# Mutating an antibody Fv against NADH dehydrogenase subunit B7

The target is the eukaryotic NADH dehydrogenase [ubiquinone] 1 beta subcomplex subunit 7.

Target sequence: MAHHGEKPEQSLEDMEAELSQPREMLISEEEMDAERLPIGYRDYCAHLLVPLNRCRQECFYLPWKCTHERHVYEGCQYEEYKRRKKWMLIEKEKLKRAQEKQA

Starting Fv, numbered sequentially along the heavy (H:) and light (L:) chains: VH: EVQLVESGGGLVQPGGSLRLSCAASGYTIRDYAINWVRQAPGKGLEWVGRIVPKYEYIQYSGKFKGRFTISADTSKNTAYLQMNSLRAEDTAVYYCARGGKYTPRLLDVWGQGTLVTVSS VL: DIQMTQSPSSLSASVGDRVTITCRSSQSLLSKKGNNKLEWYQQKPGKAPKLLIYKASNLQSGVPSRFSGSGSGTDFTLTISSLQPEDFATYYCFQTLISPWTFGQGTKVEIK

In silico complex, binder last:
Amino acid sequence: MAHHGEKPEQSLEDMEAELSQPREMLISEEEMDAERLPIGYRDYCAHLLVPLNRCRQECFYLPWKCTHERHVYEGCQYEEYKRRKKWMLIEKEKLKRAQEKQA
Amino acid sequence: EVQLVESGGGLVQPGGSLRLSCAASGYTIRDYAINWVRQAPGKGLEWVGRIVPKYEYIQYSGKFKGRFTISADTSKNTAYLQMNSLRAEDTAVYYCARGGKYTPRLLDVWGQGTLVTVSS
Amino acid sequence: DIQMTQSPSSLSASVGDRVTITCRSSQSLLSKKGNNKLEWYQQKPGKAPKLLIYKASNLQSGVPSRFSGSGSGTDFTLTISSLQPEDFATYYCFQTLISPWTFGQGTKVEIK
């Protein structure tokens, strides 16, 4: 049986403060309009969809092409998933703390 | 302290090639945009392009018609500008400049520049 | 491409003067989210540029309050309320709305 804390914990407050920082997108709304990105894809990773779409068009949408562009885009989406997961953990801990305060 | 130091400038003949380096210290470049900006002697500033290393996301000014390539090596904490088919009008001081982590469209930290002279 | 035109190209001024520099873009720099993607940079001879103002009017940290930015859309102004000896430099506006990003041609502020 094994357990180990690898490094100092980031406090709930520090994690929330970091996640709450406003972030500019790397691509502007005007640039997304020029690239004709669908509204459902205009998230924080939109800048990476542009080169992926261009590669797919150039390679006739063959499924084994554009692997690099796809990996980079999927990597960005995974980082965004991890951000949502961290928010979920923050909310779970806040609920736990609120329940512990009930006397 | 966050610092950027350009290197690799020098004298080169027309048609030649040169690779500039932008070595970062005091932070890791993976999450930050790195821009290249140049300035011909006695002239104004001109944006060349930028890279965000963790995504390999690169934009260029079209003026350079594929002659310049921007890259980065996160293991060396360094960005690069590869310049090919150099012309006399490419003579300039070349700067690298960092974007903020959450404000990647700003140029908030600059290097001191490196001079490239293209002369026959 | 968005062209950026500064006026004047140069000016001479004395310490204590109020200095106004204008920048006009060929297209509106006001984003759909309501922000002007216009910045001002200061460059002293032999030195790298320094960010002064972002989003047209926001003062960068560490920049003296005598600097201010105003304007929206296509017309923007940098104002130095009381010119100091260290302010003699060249000033550039810069747009980041649409790639390629572009600088104005610069305004040189010289000692009278």

Every structure and outcome here is a computed prediction, not a laboratory measurement.

## Variant 1: H:Arg30Phe + H:Val52Leu + H:Tyr55Arg + H:Tyr102Leu

These mutations span all three heavy-chain CDRs. The starting design has no reliable placement on the target, so the old residues have no assignable partners. Checked in silico, the set looks like a downgrade. The variant cannot be placed either, which leaves the decline unexplained.

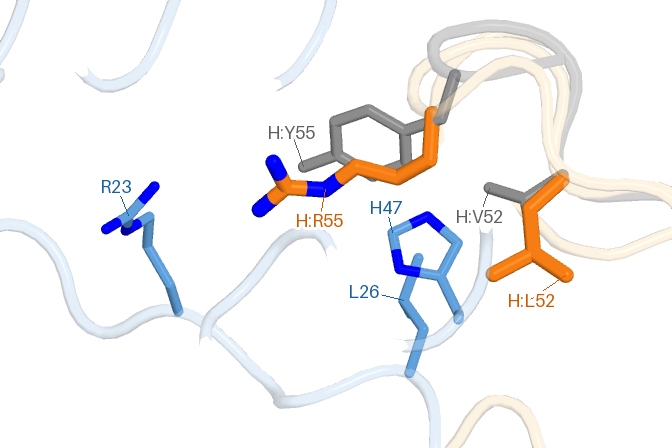
H:Tyr55Arg and H:Val52Leu near target Arg23, Leu26 and His47, with the old binder overlaid on the new pose (old side chains gray, new ones orange, target residues blue). Dashes in these pictures mark polar contacts in a single prediction; a bond that most other predictions lack is treated as absent in the text.

## Variant 2: H:Gly100Thr

This CDR-H3 glycine has no known partner. With threonine, the Fv is predicted to bind about as before. Its placement stays uncertain, and the starting design remains the running best.

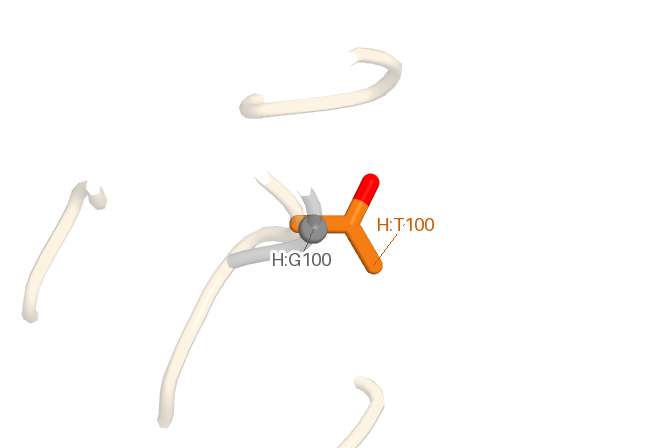
H:Gly100Thr, with no target residue near enough to draw.

## Variant 3: H:Tyr55His + H:Tyr57Trp + H:Tyr102His + L:Ser99Asn

Two CDR-H2 tyrosines, a CDR-H3 tyrosine and a CDR-L3 serine change, none with established contacts. The variant is predicted to be a better binder and becomes the running best.

A credible pose emerges. H:His55 rests on target Leu26, while H:Trp57 lies against Leu26, Ile27 and His47 and hydrogen-bonds to the His47 backbone. H:His102 grazes target Glu24, and L:Asn99 grazes Glu31. The broad indole plausibly bridges the target's loop and helix, though no single mutation can take the credit.

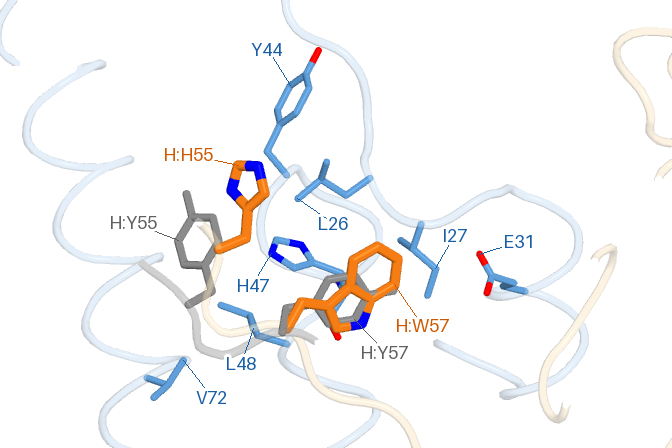
H:Tyr55His and H:Tyr57Trp among target residues including Leu26, Ile27, His47 and Leu48.

## Variant 4: H:His55Met

H:His55 sits against Leu26 in the target's loop. The model suggests that methionine leaves affinity far lower. No dependable pose remains. Methionine is a reasonable partner for leucine, so hydrophobicity alone seems insufficient here; histidine's compact, polar ring may matter.

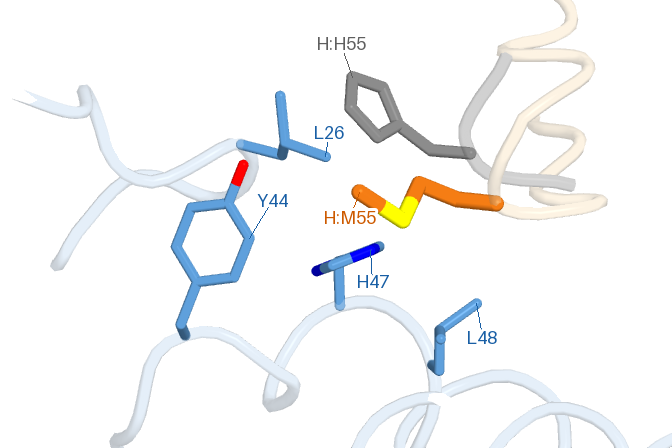
H:His55Met beside target Leu26, Tyr44, His47 and Leu48.

## Variant 5: H:Lys101Ile

H:Lys101 in CDR-H3 makes no consistent target contact. The isoleucine variant's predicted binding is judged better, and it becomes the running best. The pose shifts, H:Ile101 brushes target Leu26, and H:His102 settles against Glu24. Replacing an unpartnered charge with a nonpolar side chain may help CDR-H3 approach the target's loop.

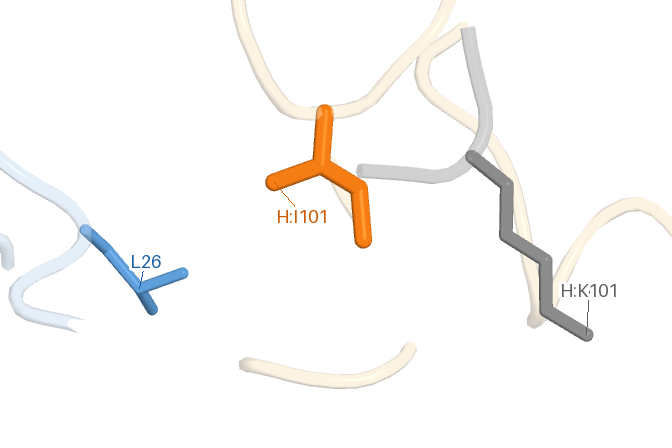
H:Lys101Ile near target Leu26, with the old binder overlaid on the new pose.

## Variant 6: H:Trp57Ile

H:Trp57 covers target Leu26 and His47 and hydrogen-bonds to the His47 backbone. In silico, isoleucine looks like a major downgrade, and the Fv loses its defined placement. Isoleucine has neither the indole's broad face nor its hydrogen-bond donor, and either loss could be responsible.

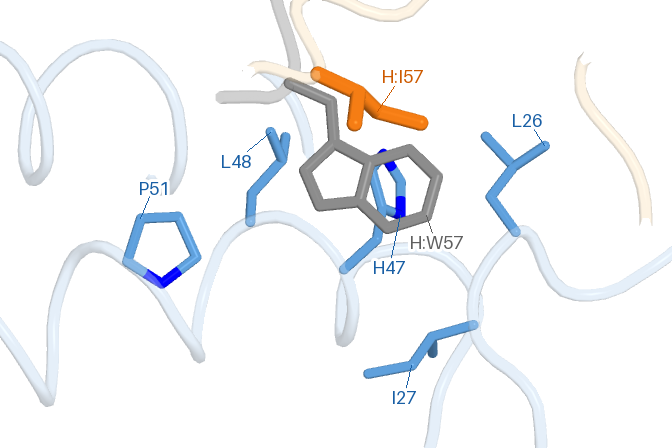
H:Trp57Ile near target Leu26, Ile27, His47, Leu48 and Pro51.

## Variant 7: H:Gln59His

H:Gln59 in CDR-H2 only skims target Glu31. With histidine, the Fv is expected to bind far less readily, and its pose becomes uncertain. So light a contact does not explain so large a loss.

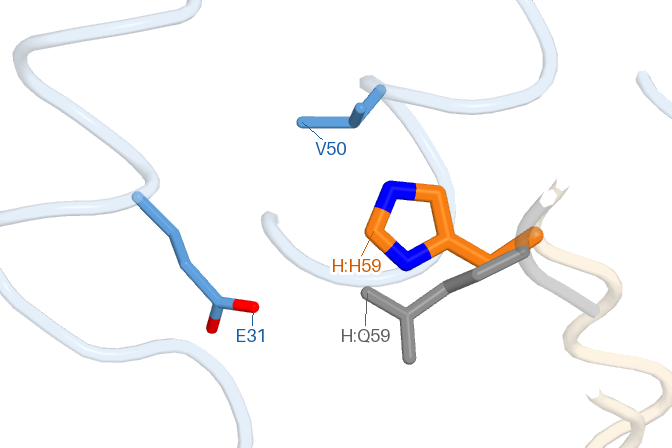
H:Gln59His near target Glu31 and Val50, with the variant overlaid on the earlier pose.

## Variant 8: H:Gly100Thr

This mutation returns in a new background, where the glycine has no stable target contact. The variant is predicted to be a better binder and takes over as the running best.

Threonine makes no lasting contact either, but H:Arg105 gains a hydrogen bond to the target's Leu26 backbone. Threonine restricts backbone motion and may steady CDR-H3. That could explain why it changed little in variant 2, which had no settled pose to reinforce.

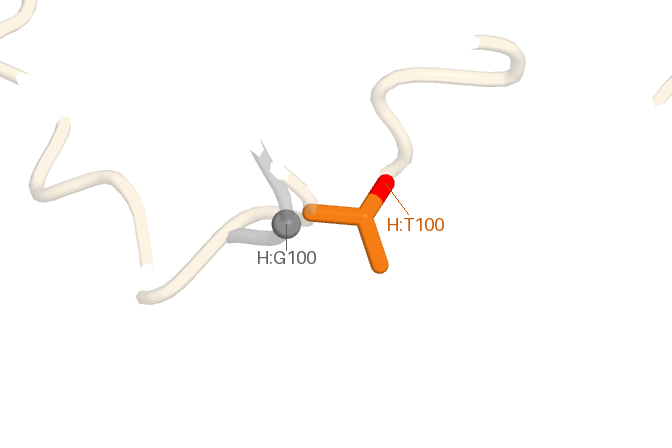
H:Gly100Thr, with no target residue within drawing range.

## Variant 9: H:His55Met + H:Trp57Thr

Both old rings touch target Leu26, and the tryptophan also holds His47. The model suggests that this pair leaves affinity far lower, with no trustworthy pose. Methionine was already costly alone, so threonine's share is unknown.

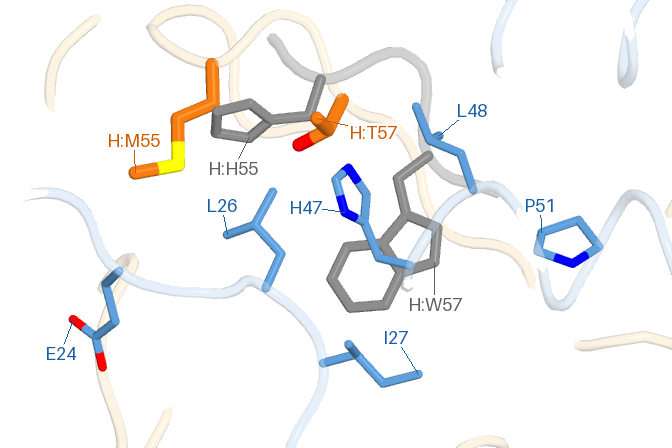
H:Trp57Thr and H:His55Met near target residues including Leu26, Ile27 and His47.

## Variant 10: H:Ile58Tyr + L:Ile98His

H:Ile58 in CDR-H2 grazes target Pro51, while L:Ile98 in CDR-L3 nestles against Glu30 and Ala34 on a target helix. Predicted binding is judged far worse, and no clear pose survives. Either ring might fit poorly where an aliphatic side chain sat.

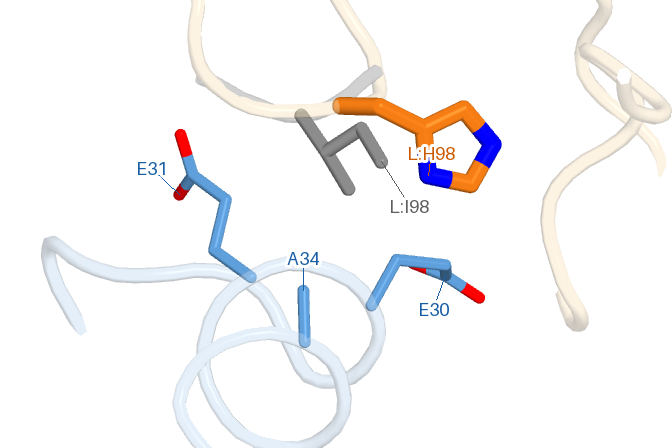
L:Ile98His near target Glu30, Glu31 and Ala34, with the variant overlaid on the earlier pose.

## Variant 11: H:Ile58Val + H:Ile101Leu + L:Leu97Glu + L:Ile98Leu

The heavy-chain isoleucines lightly touch target Pro51 and Leu26, respectively. Both light-chain residues lean on target Glu30, and L:Ile98 also meets Ala34. Checked in silico, the set looks like a steep downgrade, and the Fv cannot be placed reliably. Repulsion between L:Glu97 and the acidic helix is plausible, but the three conservative swaps could also contribute.

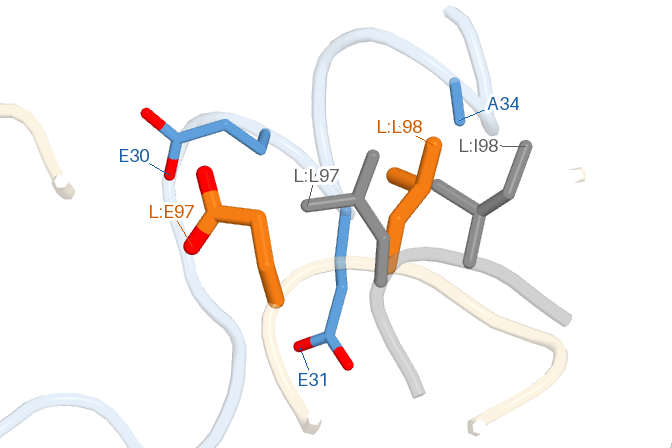
L:Leu97Glu and L:Ile98Leu beside target Glu30, Glu31 and Ala34.

## Variant 12: H:Trp57Leu + H:Ile101Leu + H:Arg105His + L:Leu97Phe

H:Trp57 spans target Leu26 and His47, H:Ile101 brushes Leu26, and L:Leu97 rests on Glu30. H:Arg105 bonds to the target's Leu26 backbone and forms a salt bridge with Glu31. The mutated Fv is predicted to bind much less readily and has no firm pose. Losing the indole and the long cationic side chain together probably removes too much support.

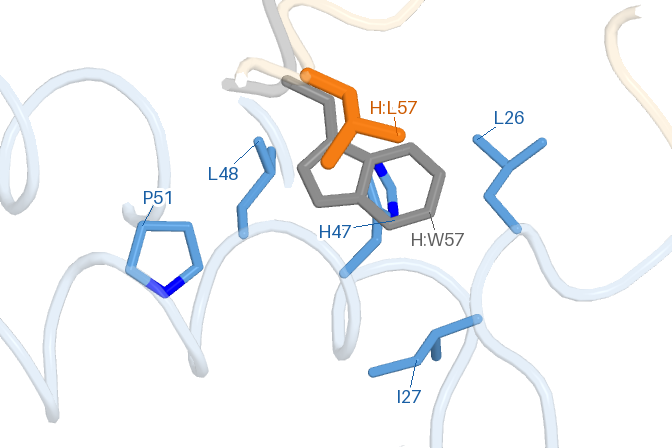
H:Trp57Leu near target Leu26, Ile27, His47, Leu48 and Pro51.

## Variant 13: H:Glu56Gln

H:Glu56 in CDR-H2 makes glancing contact with target Leu48 and Val72. The variant is predicted to be about as good a binder as the running best, which stays unchanged. Glutamine lies more closely against Val72, and the charge here appears to matter little.

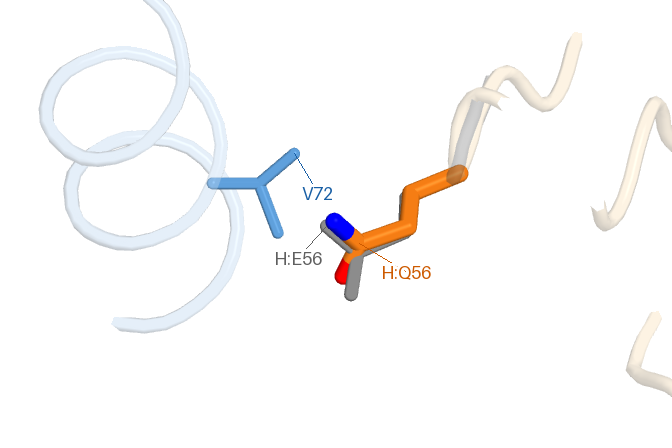
H:Glu56Gln beside target Val72.

## Variant 14: H:Thr103Arg + H:Leu107Ile

Neither CDR-H3 residue has a persistent target contact. The model suggests that the pair leaves affinity higher, making this the running best.

H:Arg103 forms a salt bridge with target Glu24, hydrogen-bonds to the Met25 and Leu26 backbone, and lies against Ser28. H:Ile107 still has no steady partner. Arginine's reach and multiple donors suit a loop offering an acid and backbone carbonyls, so it is the likelier contributor, although it is not tested alone.

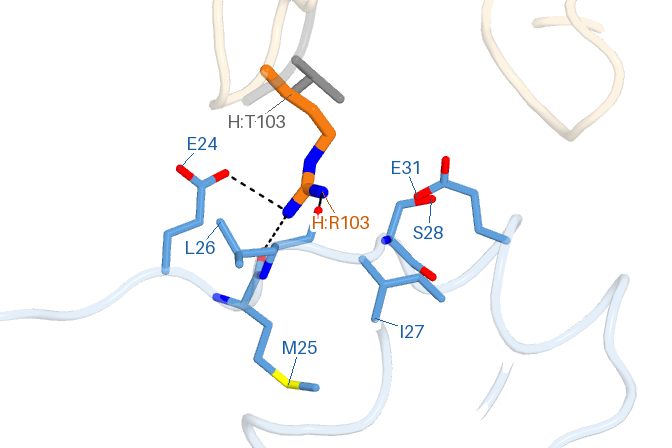
H:Thr103Arg along the target stretch from Glu24 to Ser28, with Glu31 nearby.

## Variant 15: H:His55Tyr + H:Trp57Tyr

These mutations restore the starting tyrosines. H:His55 touches target Leu26, and H:Trp57 now covers Leu26, His47 and Leu48 while keeping its backbone hydrogen bond. Predicted binding is judged far worse.

H:Tyr55 still meets Leu26, but H:Tyr57 retains only packing against His47, and L:Ile98 loses target Ala34. Aromatic character alone seems inadequate; the indole's size and donor position may be what fit.

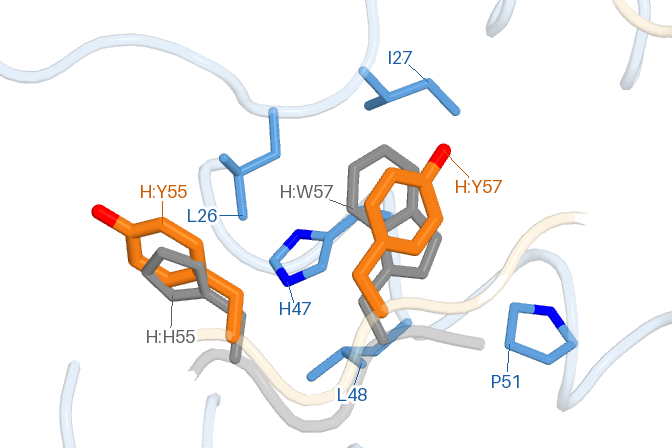
H:Trp57Tyr and H:His55Tyr near target Leu26, Ile27, His47, Leu48 and Pro51.

## Variant 16: H:Trp57Leu + L:Ile98His

H:Trp57 engages target Leu26, His47 and Leu48, and L:Ile98 engages Glu30 and Ala34. In silico, the pair looks like a severe downgrade, with no convincing pose. Two separate patches change at once, so their contributions cannot be distinguished.

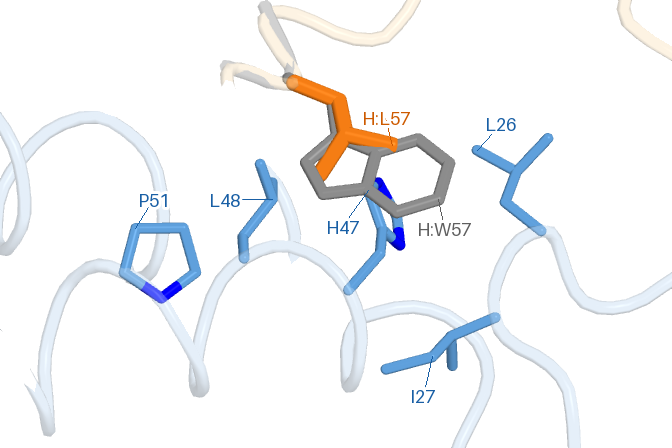
H:Trp57Leu near target Leu26, His47 and Leu48, with the variant overlaid on the earlier pose.

## Variant 17: L:Ile98Arg

L:Ile98 fits against target Glu30 and Ala34. With arginine, the Fv is expected to bind less readily. L:Arg98 stays against Glu30 and hydrogen-bonds to its backbone, but loses Ala34 and forms no salt bridge. H:His102 gains contact with target Leu26. Nonpolar packing seems worth more here than a positive charge, despite the acidic neighbours.

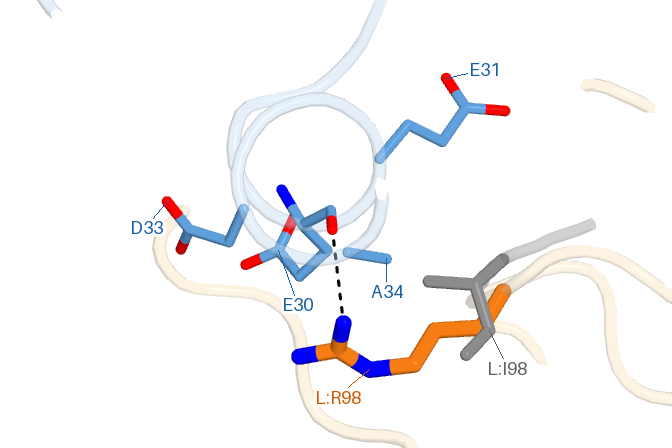
L:Ile98Arg beside target Glu30, Glu31, Asp33 and Ala34.

## Variant 18: H:His55Lys + H:Arg103Lys + L:Ser31Lys + L:Asn99Leu

H:His55 rests on target Leu26, and H:Arg103 grips Glu24, Met25, Leu26 and Ser28. L:Ser31 in CDR-L1 skims target Glu30, and L:Asn99 skims Arg54. The variant is predicted to be a far worse binder than the running best, and its placement is unresolved. Lysine may not reproduce arginine's hydrogen-bond network, but any of the four mutations could be involved.

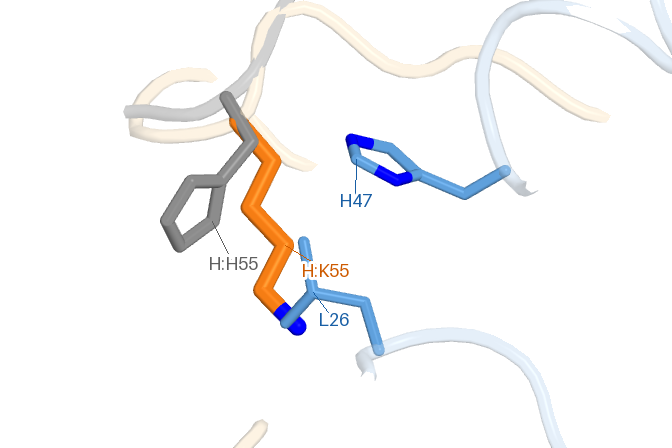
H:His55Lys near target Leu26 and His47, with the variant overlaid on the earlier pose.

## The resulting design

Variant 14 is the overall best, accumulating the mutations of variants 3, 5, 8 and 14. It is predicted to bind far better than the start, with moderate confidence in its interface.

Final sequence: VH: EVQLVESGGGLVQPGGSLRLSCAASGYTIRDYAINWVRQAPGKGLEWVGRIVPKHEWIQYSGKFKGRFTISADTSKNTAYLQMNSLRAEDTAVYYCARGTIHRPRLIDVWGQGTLVTVSS VL: DIQMTQSPSSLSASVGDRVTITCRSSQSLLSKKGNNKLEWYQQKPGKAPKLLIYKASNLQSGVPSRFSGSGSGTDFTLTISSLQPEDFATYYCFQTLINPWTFGQGTKVEIK

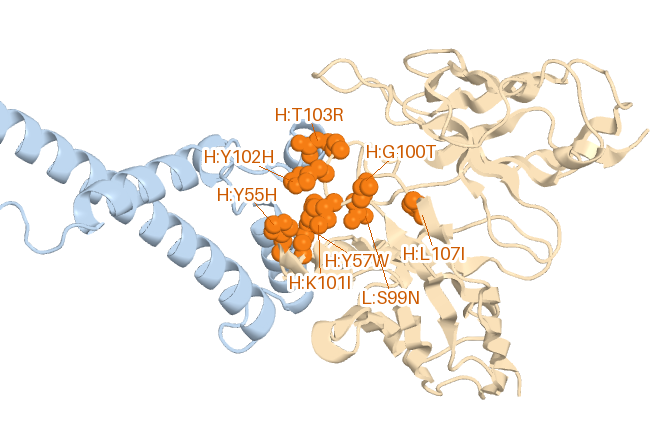
The whole final complex, with the target pale blue, the binder pale orange and side chains that differ from the start as orange spheres.

## What the predictions favor for this target

The target's Glu24–Ser28 loop is central, and the predictions favor meeting it with both rings and hydrogen-bond donors. H:His55 and H:Trp57 pack around Leu26, with the tryptophan extending to helical His47 and Leu48. H:Arg103 and H:Arg105 bond to the loop's backbone and pair with Glu24 and Glu31, respectively, while H:His102 also hydrogen-bonds to Glu24. H:Thr100 and H:Ile101 appear to help mainly by positioning CDR-H3.

On the target's acidic helix, the predictions favor aliphatic packing from L:Leu97 against Glu30 and from L:Ile98 against Glu30 and Ala34. L:Lys32, never mutated, contacts Glu29 and Glu30 and forms a salt bridge with Asp33. Elsewhere, framework H:Lys65 rests on target Glu58, and H:56 accepts glutamate or glutamine beside Val72.

Avoid replacing H:His55 or H:Trp57, since every variant that does so has much weaker predicted binding. The predictions also disfavor histidine at H:59 and arginine at L:98. Acid at L:97 and substitutes for the two CDR-H3 arginines are suspect, though tested only in combination.